Mutations in a nanobody designed against an anti-sigma factor antagonist

The target was an anti-sigma factor antagonist from Thermodesulfobacteriota, or possibly one domain of it. Its site was a hydrophobic surface formed by helices and adjoining loops, bordered by charged residues.

Target sequence: MDFESKSVGKVVTIKATGRMDAVTAPTFEQECMRWVEKGNVDLIVDFSGLEYISSAGLRIILGVGKKLKAQGGSLTFGGMSAMVKEVFDISGFASIFPVHDSVEAALAAK

Starting nanobody: QVKLEESGGGSVQTGGSLRLTCAASGRTYRIEAMGWFRQAPGKEREFVSGILWDGDNTGYADSVKGRFTISRDNAKNTVDLQMNSLKPEDTAIYYCAAVFVDRGSSPPRSKKYWGQGTQVTVSS

In silico complex, binder last:
């Protein structure tokens, strides 16, 4: 997996590219926590480059979301493909996390 | 090749209980997640409850929290939805859905499957 991350005002956007599985999901968690350690607690994740996500990937996302919420922050998603969105929907994640059509839409909602 | 079969639907009075079961067969590798959706007449299909196959993490729609409980049985490849304190608003066709890893793919891919649905009717 590859990450492109930047500050946009008071939020951080993180673009994740590739496949999120048991091997790669910890690297996503590390990237999120790197920004949290710098004092950023509101993260927007761009999944437009995400090709696949496993249950292990979903479990890591849930853990990151819980950590951010405990610090008064948020985890938000944008740009999911139809397949990734269906996995989020079946798993109930769309009822837990804000999901937008794009990162631009997620930023606008801030 | 994956087949999902729902059972346990029927009619009950307000305040009653039903238990739905979804059995998965014909899978080629492993389940990632399973869940329940419902569709009332004239409404769009909505999420009810879901469970991750890794770690037993569950999710519920706000309208069913505290009344419905989802659980799974790895040995039987089943997911159950225990529905308590049923209301007329819970009347719908309930669909089981699942995401599986297709072991025939290189790289492995997720595939989504739907059951045929089971009717739940709650009378006042």
């Amino acid at each position: 997996m590859d990450f492109e991350s930047k500050s946009v005002g008071k939020v951080v956007t993180i673009k994740a590219t590739g496949r999120m599985d048991a091997v790669t999901a910890p690297t996503f968690e590390q990237e999120c926590m790197r920004w949290v350690e710098k004092g950023n607690v509101d993260l927007i994740v761009d999944f437009s480059g995400l090709e696949y996500i496993s249950s292990a990937g979903l479990r890591i996302i849930l853990g990151v979301g819980k950590k951010l919420k405990a610090q008064g922050g948020s985890l938000t998603f944008g740009g999911m493909s139809a397949m990734v969105k269906e996995v989020f929907d079946i798993s109930g994640f769309a009822s837990i996390f804000p999901v937008h059509d794009s990162v631009e839409a997620a930023l606008a909602a801030k | 090749q994956v087949k999902l079969e729902e059972s346990g639907g029927g009619s009950v009075q307000t305040g009653g209980s039903l238990r739905l079961t979804c059995a998965a067969s014909g899978r080629t590798y492993r389940i990632e997640a399973m869940g329940w959706f419902r569709q009332a007449p004239g409404k769009e299909r909505e999420f009810v409850s879901g469970i991750l196959w890794d770690g037993d993490n569950t999710g519920y729609a706000d309208s069913v929290k505290g009344r419905f409980t989802i659980s799974r049985d790895n040995a039987k490849n089943t997911v159950d939805l225990q529905m308590n304190s049923l209301k007329p608003e819970d009347t719908a066709i309930y669909y089981c859905a699942a995401v599986f890893v297709d072991r025939g793919s290189s790289p492995p891919r997720s595939k989504k499957y739907w059951g045929q649905g089971t009717q739940v009717t709650v009378s006042s």

All structures and changes in binding were computed from predicted interfaces, and none was measured. Residues were numbered sequentially along each chain, without an antibody numbering scheme. Each mutant was made from and compared with the template, the best nanobody so far.

1. Asp54Asn + Ser110Met left the predicted likelihood of binding about the same. In CDR3, Met110 packed against target Tyr52, Ile53, Met83 and Val87, a patch the serine had only grazed. In CDR2, Asn54 traded the salt bridge with target Arg59 for a backbone hydrogen bond, and binder Glu32 lost its hydrogen bond to target Tyr52. Gains and losses may have cancelled.

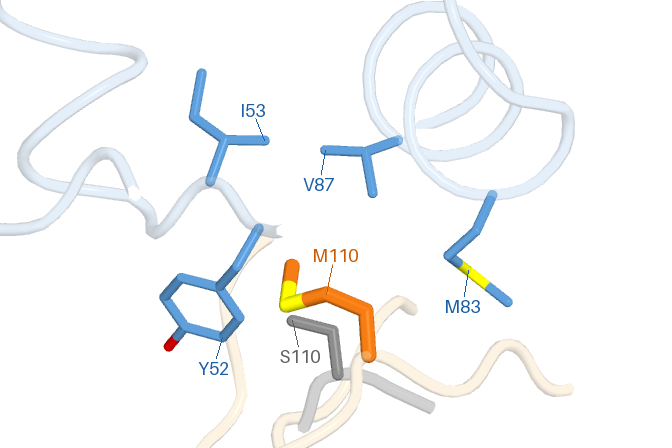
Ser110Met beside target Tyr52, Ile53, Met83 and Val87, with the old side chain gray, the new one orange and target residues blue. Only one of the repeated predictions is pictured each time, with dashes for its possible hydrogen bonds; the text follows the consensus of the predictions, so the two can differ.

2. Asp54Asn + Asn57Arg was less likely to bind, by the model, and had no reliable pose. Asn57 had rested on target Leu62. Removing an acid while adding a base near target Arg59 plausibly made this part of CDR2 too positive.

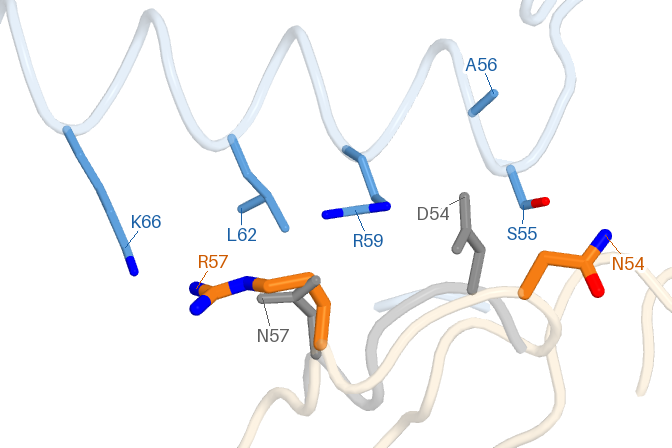
Asp54Asn + Asn57Arg with target Ser55, Arg59, Leu62 and Lys66.

3. Ala97Thr made no appreciable difference to predicted binding. Both side chains at this CDR3 position lay against target Ile90, so the slightly larger one seemed to fit without adding anything.

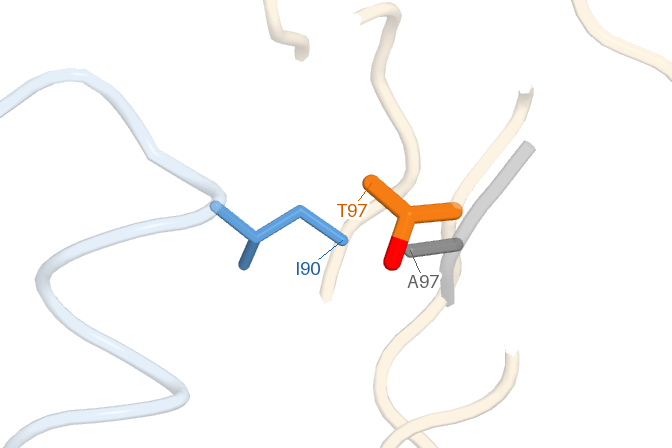
Ala97Thr with target Ile90.

4. Gly35Gln made binding far less likely in the model, which could not place the nanobody with confidence. Gly35, in CDR1, had just brushed target Ile90, and there was probably no room for a glutamine.

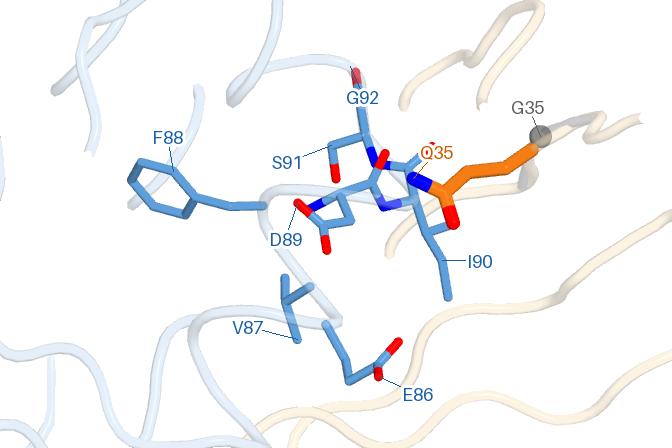
Gly35Gln laid onto the template's pose, with target Asp89, Ile90 and Ser91.

5. Glu32Arg + Gly35Pro was much less likely to bind, with no dependable pose predicted. Glu32, in CDR1, had hydrogen-bonded to target Tyr52 and Ser55. Arginine reversed its charge and proline constrained the backbone, and either could have been responsible.

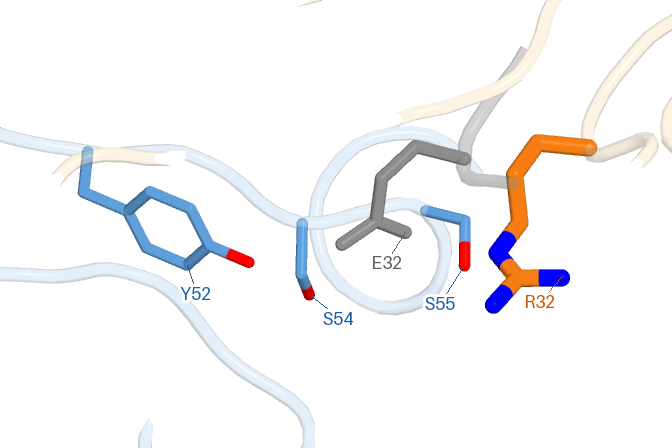
Glu32Arg with target Tyr52, Ser54 and Ser55.

6. With Gly35Asn + Ser110Glu, the modelled chance of binding fell sharply and the pose became uncertain. Asparagine may have crowded target Ile90, while glutamate would have brought a charge to the largely nonpolar patch around target Met83.

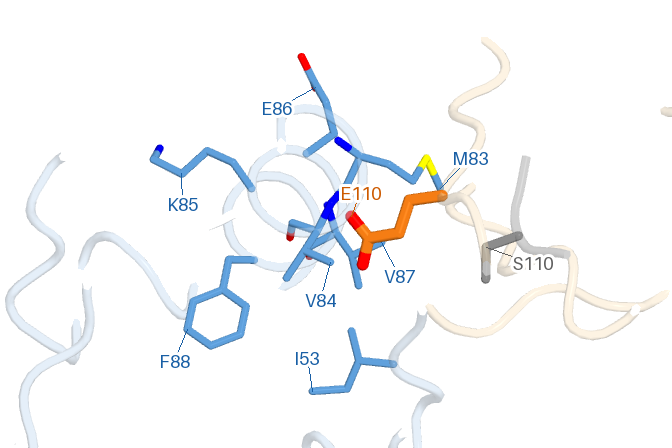
Ser110Glu laid onto the template's pose, with target Ile53, Met83, Glu86 and Val87.

7. Asn57Glu + Ser110Thr was about as likely to bind as the template, by the model. Glu57 kept the contact with target Leu62 and reached Arg59, and Thr110 packed against target Met83 and Val87. Binder Asp54, however, lost its salt bridge to Arg59, perhaps offsetting these additions.

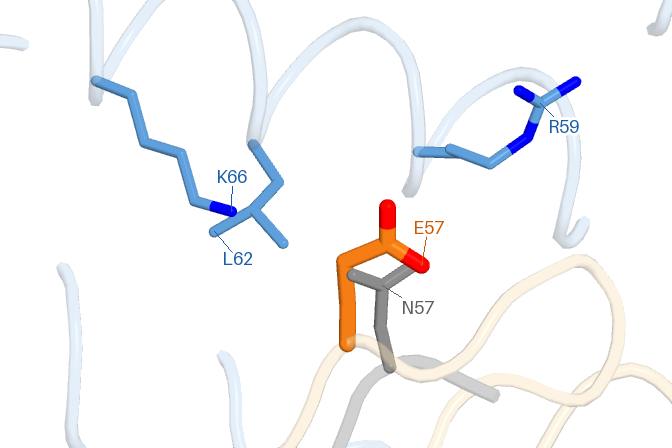
Asn57Glu with target Arg59, Leu62 and Lys66.

8. The model rated Met34Trp + Ser110Lys far less likely to bind and settled on no pose. Met34 had hardly met target Ile90 and typically points into a nanobody's core, which tryptophan could have disturbed. Lysine may also have been too costly to bury near target Met83.

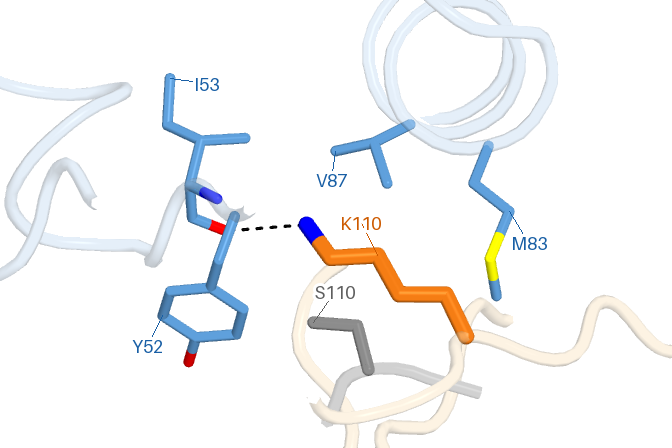
Ser110Lys with target Tyr52, Ile53, Met83 and Val87.

9. Gly35Lys lowered the predicted likelihood of binding. No trustworthy pose remained, again suggesting that a long side chain could not fit opposite target Ile90.

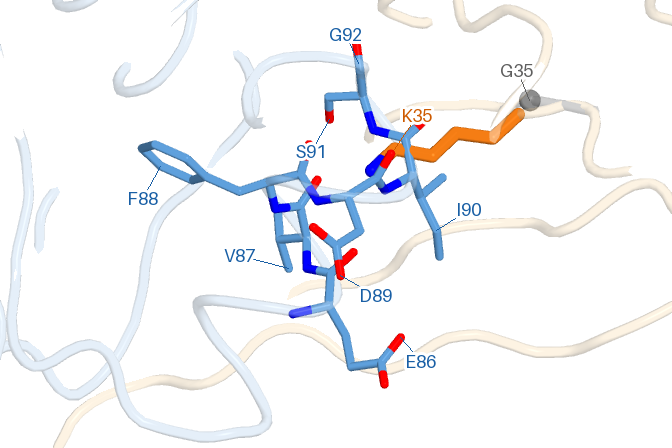
Gly35Lys laid onto the template's pose, with target Asp89, Ile90 and Ser91.

10. Val99Ile + Pro107Arg, both in CDR3, was more likely to bind, by the model, and became the template. Ile99 covered target Val87 and Ile90 as valine had, with slightly more hydrophobic bulk. Arg107 kept proline's contact with target Arg19, despite their like charges, and added a salt bridge to target Glu51. Neither mutation was tested alone.

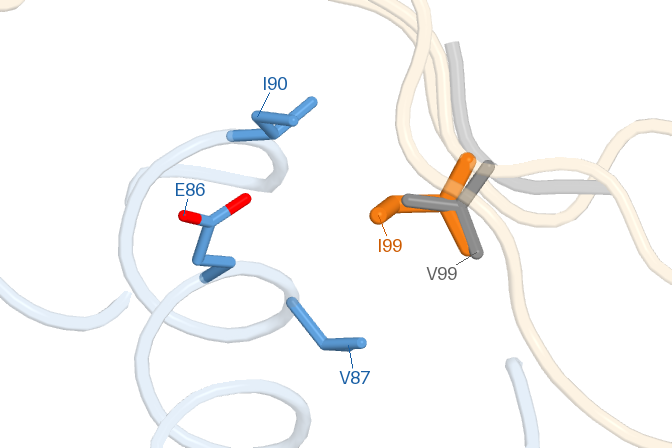
Val99Ile with target Glu86, Val87 and Ile90.

11. Arg109Tyr + Ser110Thr reduced the modelled chance of binding. Arg109 had skimmed target Arg19, whereas tyrosine found no lasting partner. Position 110 shifted from target Met83 to Val87, and binder Arg107 lost contact with Arg19. Since Thr110 had been tolerated in mutant 7, the tyrosine may have unsettled the loop.

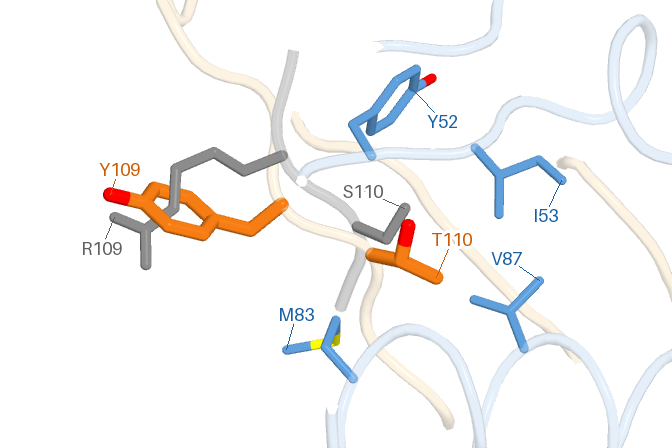
Arg109Tyr + Ser110Thr with target Tyr52, Ile53, Met83 and Val87.

12. Gly35Pro was far less likely to bind, by the model, and yielded no credible pose. Proline therefore sufficed without the Arg32 of mutant 5, probably by distorting the strand or crowding target Ile90.

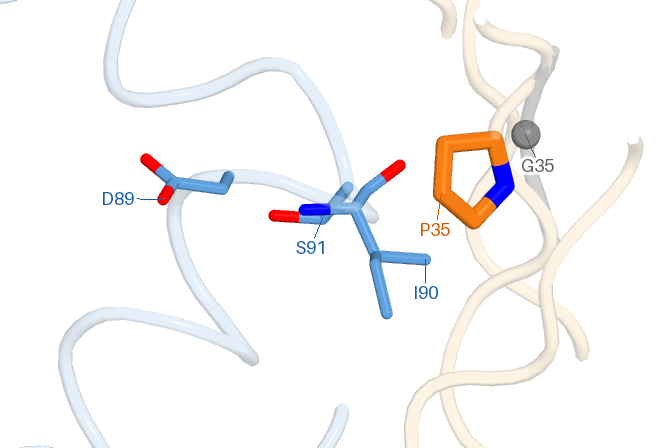
Gly35Pro laid onto the template's pose, with target Asp89, Ile90 and Ser91.

13. Asn57Phe + Ser110Asn made binding far more likely in the model, and both mutations were carried forward. Phe57 extended the contact with target Leu62 to Gly92, Phe93 and Ile96, a hydrophobic surface suited to an aromatic ring. Where serine had rested on target Met83, Asn110 also reached Tyr52 and Val87 and hydrogen-bonded to the backbone of Ile53. Their separate contributions were unknown.

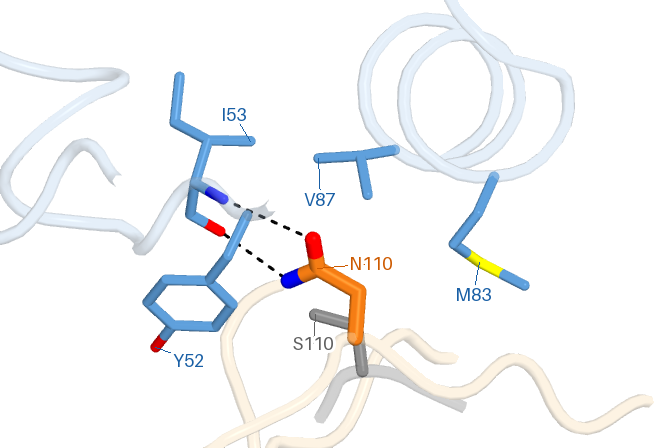
Ser110Asn with target Tyr52, Ile53, Met83 and Val87.

14. After Gly55Val + Asp102Ile, predicted binding was essentially unchanged, and the template was retained. Binder Val55 packed against target Ser55 and Arg59, improving on glycine's marginal contact, but Asp54 exchanged its salt bridge with Arg59 for a backbone hydrogen bond. Neither residue at CDR3 position 102 consistently touched the target.

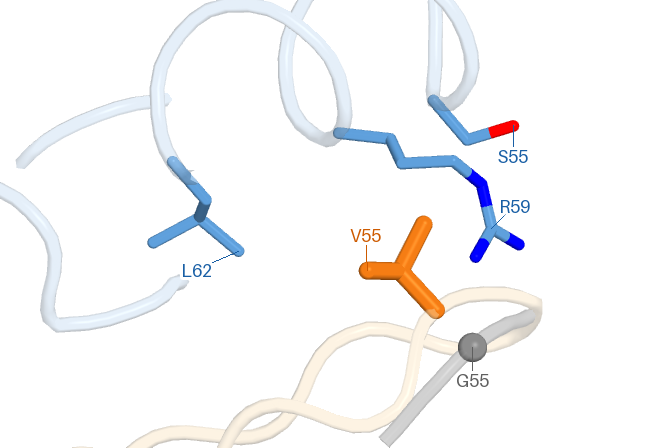
Gly55Val with target Ser55, Arg59 and Leu62.

15. Gly35Glu + Gly50Gln was much less likely to bind, and the model found no convincing pose. Both glycines had lightly touched target Ile90, with Gly50 in CDR2 also near Ser91 and Gly92. Larger polar side chains presumably obstructed this close approach.

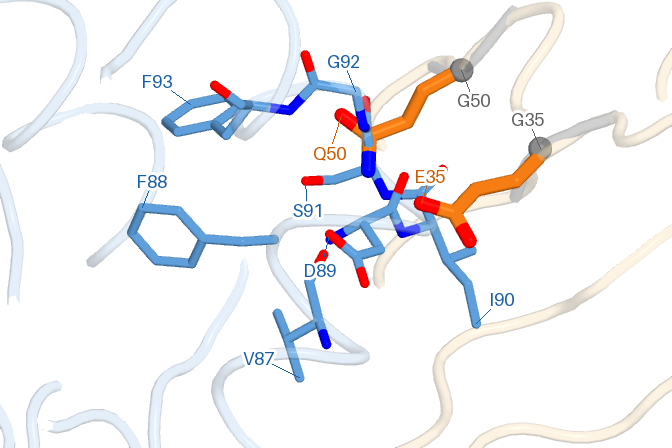
Gly35Glu + Gly50Gln laid onto the template's pose, with target Ile90, Ser91 and Gly92.

16. Glu32Leu raised the predicted likelihood of binding and entered the template. Leucine gave up the hydrogen bonds to target Ser55 but still packed against Ser54 and Ser55, and newly reached Leu58. Binder Ile99 also gained contact with target Glu86. Hydrophobic packing here appeared to be worth more than hydrogen bonds from a partly buried acid.

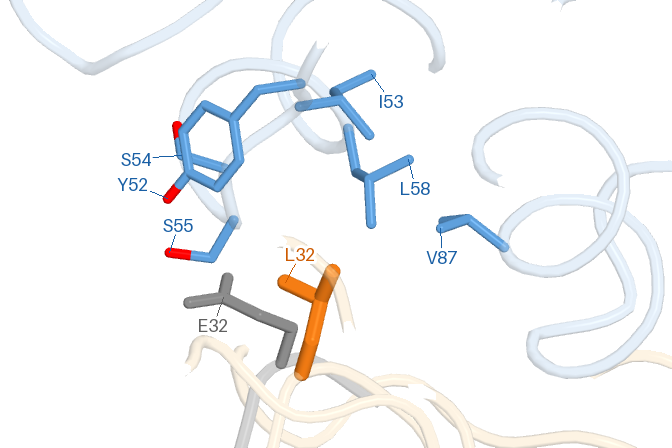
Glu32Leu with target Ser54, Ser55 and Leu58.

17. Leu52Gly + Lys112Ser was less likely to bind, by the model. Glycine removed the CDR2 packing against target Leu58 and Phe93, and in CDR3 serine replaced the salt bridge to target Glu86 with a hydrogen bond. Binder Trp114 gained contacts with target Glu86 and Ile90, apparently too little to compensate.

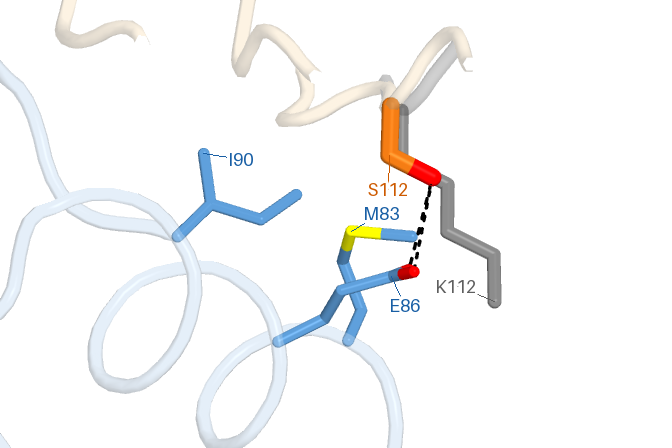
Lys112Ser with target Met83, Glu86 and Ile90.

The best design overall was mutant 16, carrying Glu32Leu + Asn57Phe + Val99Ile + Pro107Arg + Ser110Asn. By the model, it was far more likely to bind than the starting nanobody, and its interface was predicted with confidence.

Final nanobody: QVKLEESGGGSVQTGGSLRLTCAASGRTYRILAMGWFRQAPGKEREFVSGILWDGDFTGYADSVKGRFTISRDNAKNTVDLQMNSLKPEDTAIYYCAAIFVDRGSSRPRNKKYWGQGTQVTVSS

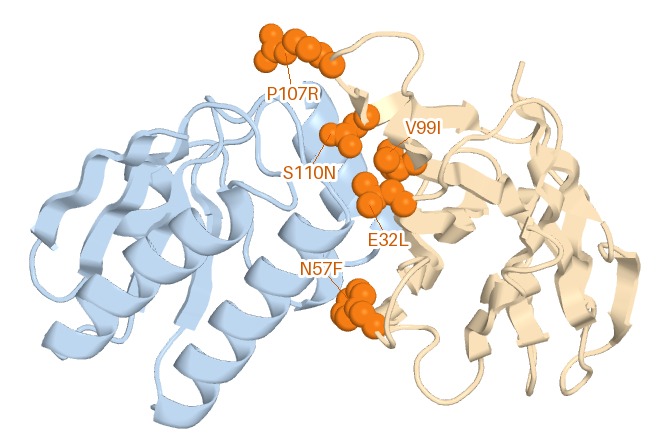
The final complex, with the target pale blue, the binder pale orange and side chains that differ from the start as orange spheres.

The predictions favored hydrophobic coverage of the target's helices: leucines at binder positions 32 and 52 against target Leu58, an aromatic ring at 57 over Leu62, Phe93 and Ile96, and a branched aliphatic residue at 99 on Val87 and Ile90. Framework Phe37 and Phe47 completed this surface. Position 110 suited an uncharged side chain, with asparagine able both to pack and to bond to the target backbone. At the rim, binder Asp54, Arg107 and Lys112 paired with target Arg59, Glu51 and Glu86, respectively. Several of these preferences rested on paired mutations.

The predictions argued most clearly against replacing binder Gly35, opposite target Ile90, since every mutant that did so was less likely to bind. More tentatively, they disfavored bulk at binder positions 34 and 50, tyrosine at 109, charge at 110, positive charge near target Arg59, and stripping away the side chains of binder Leu52 and Lys112.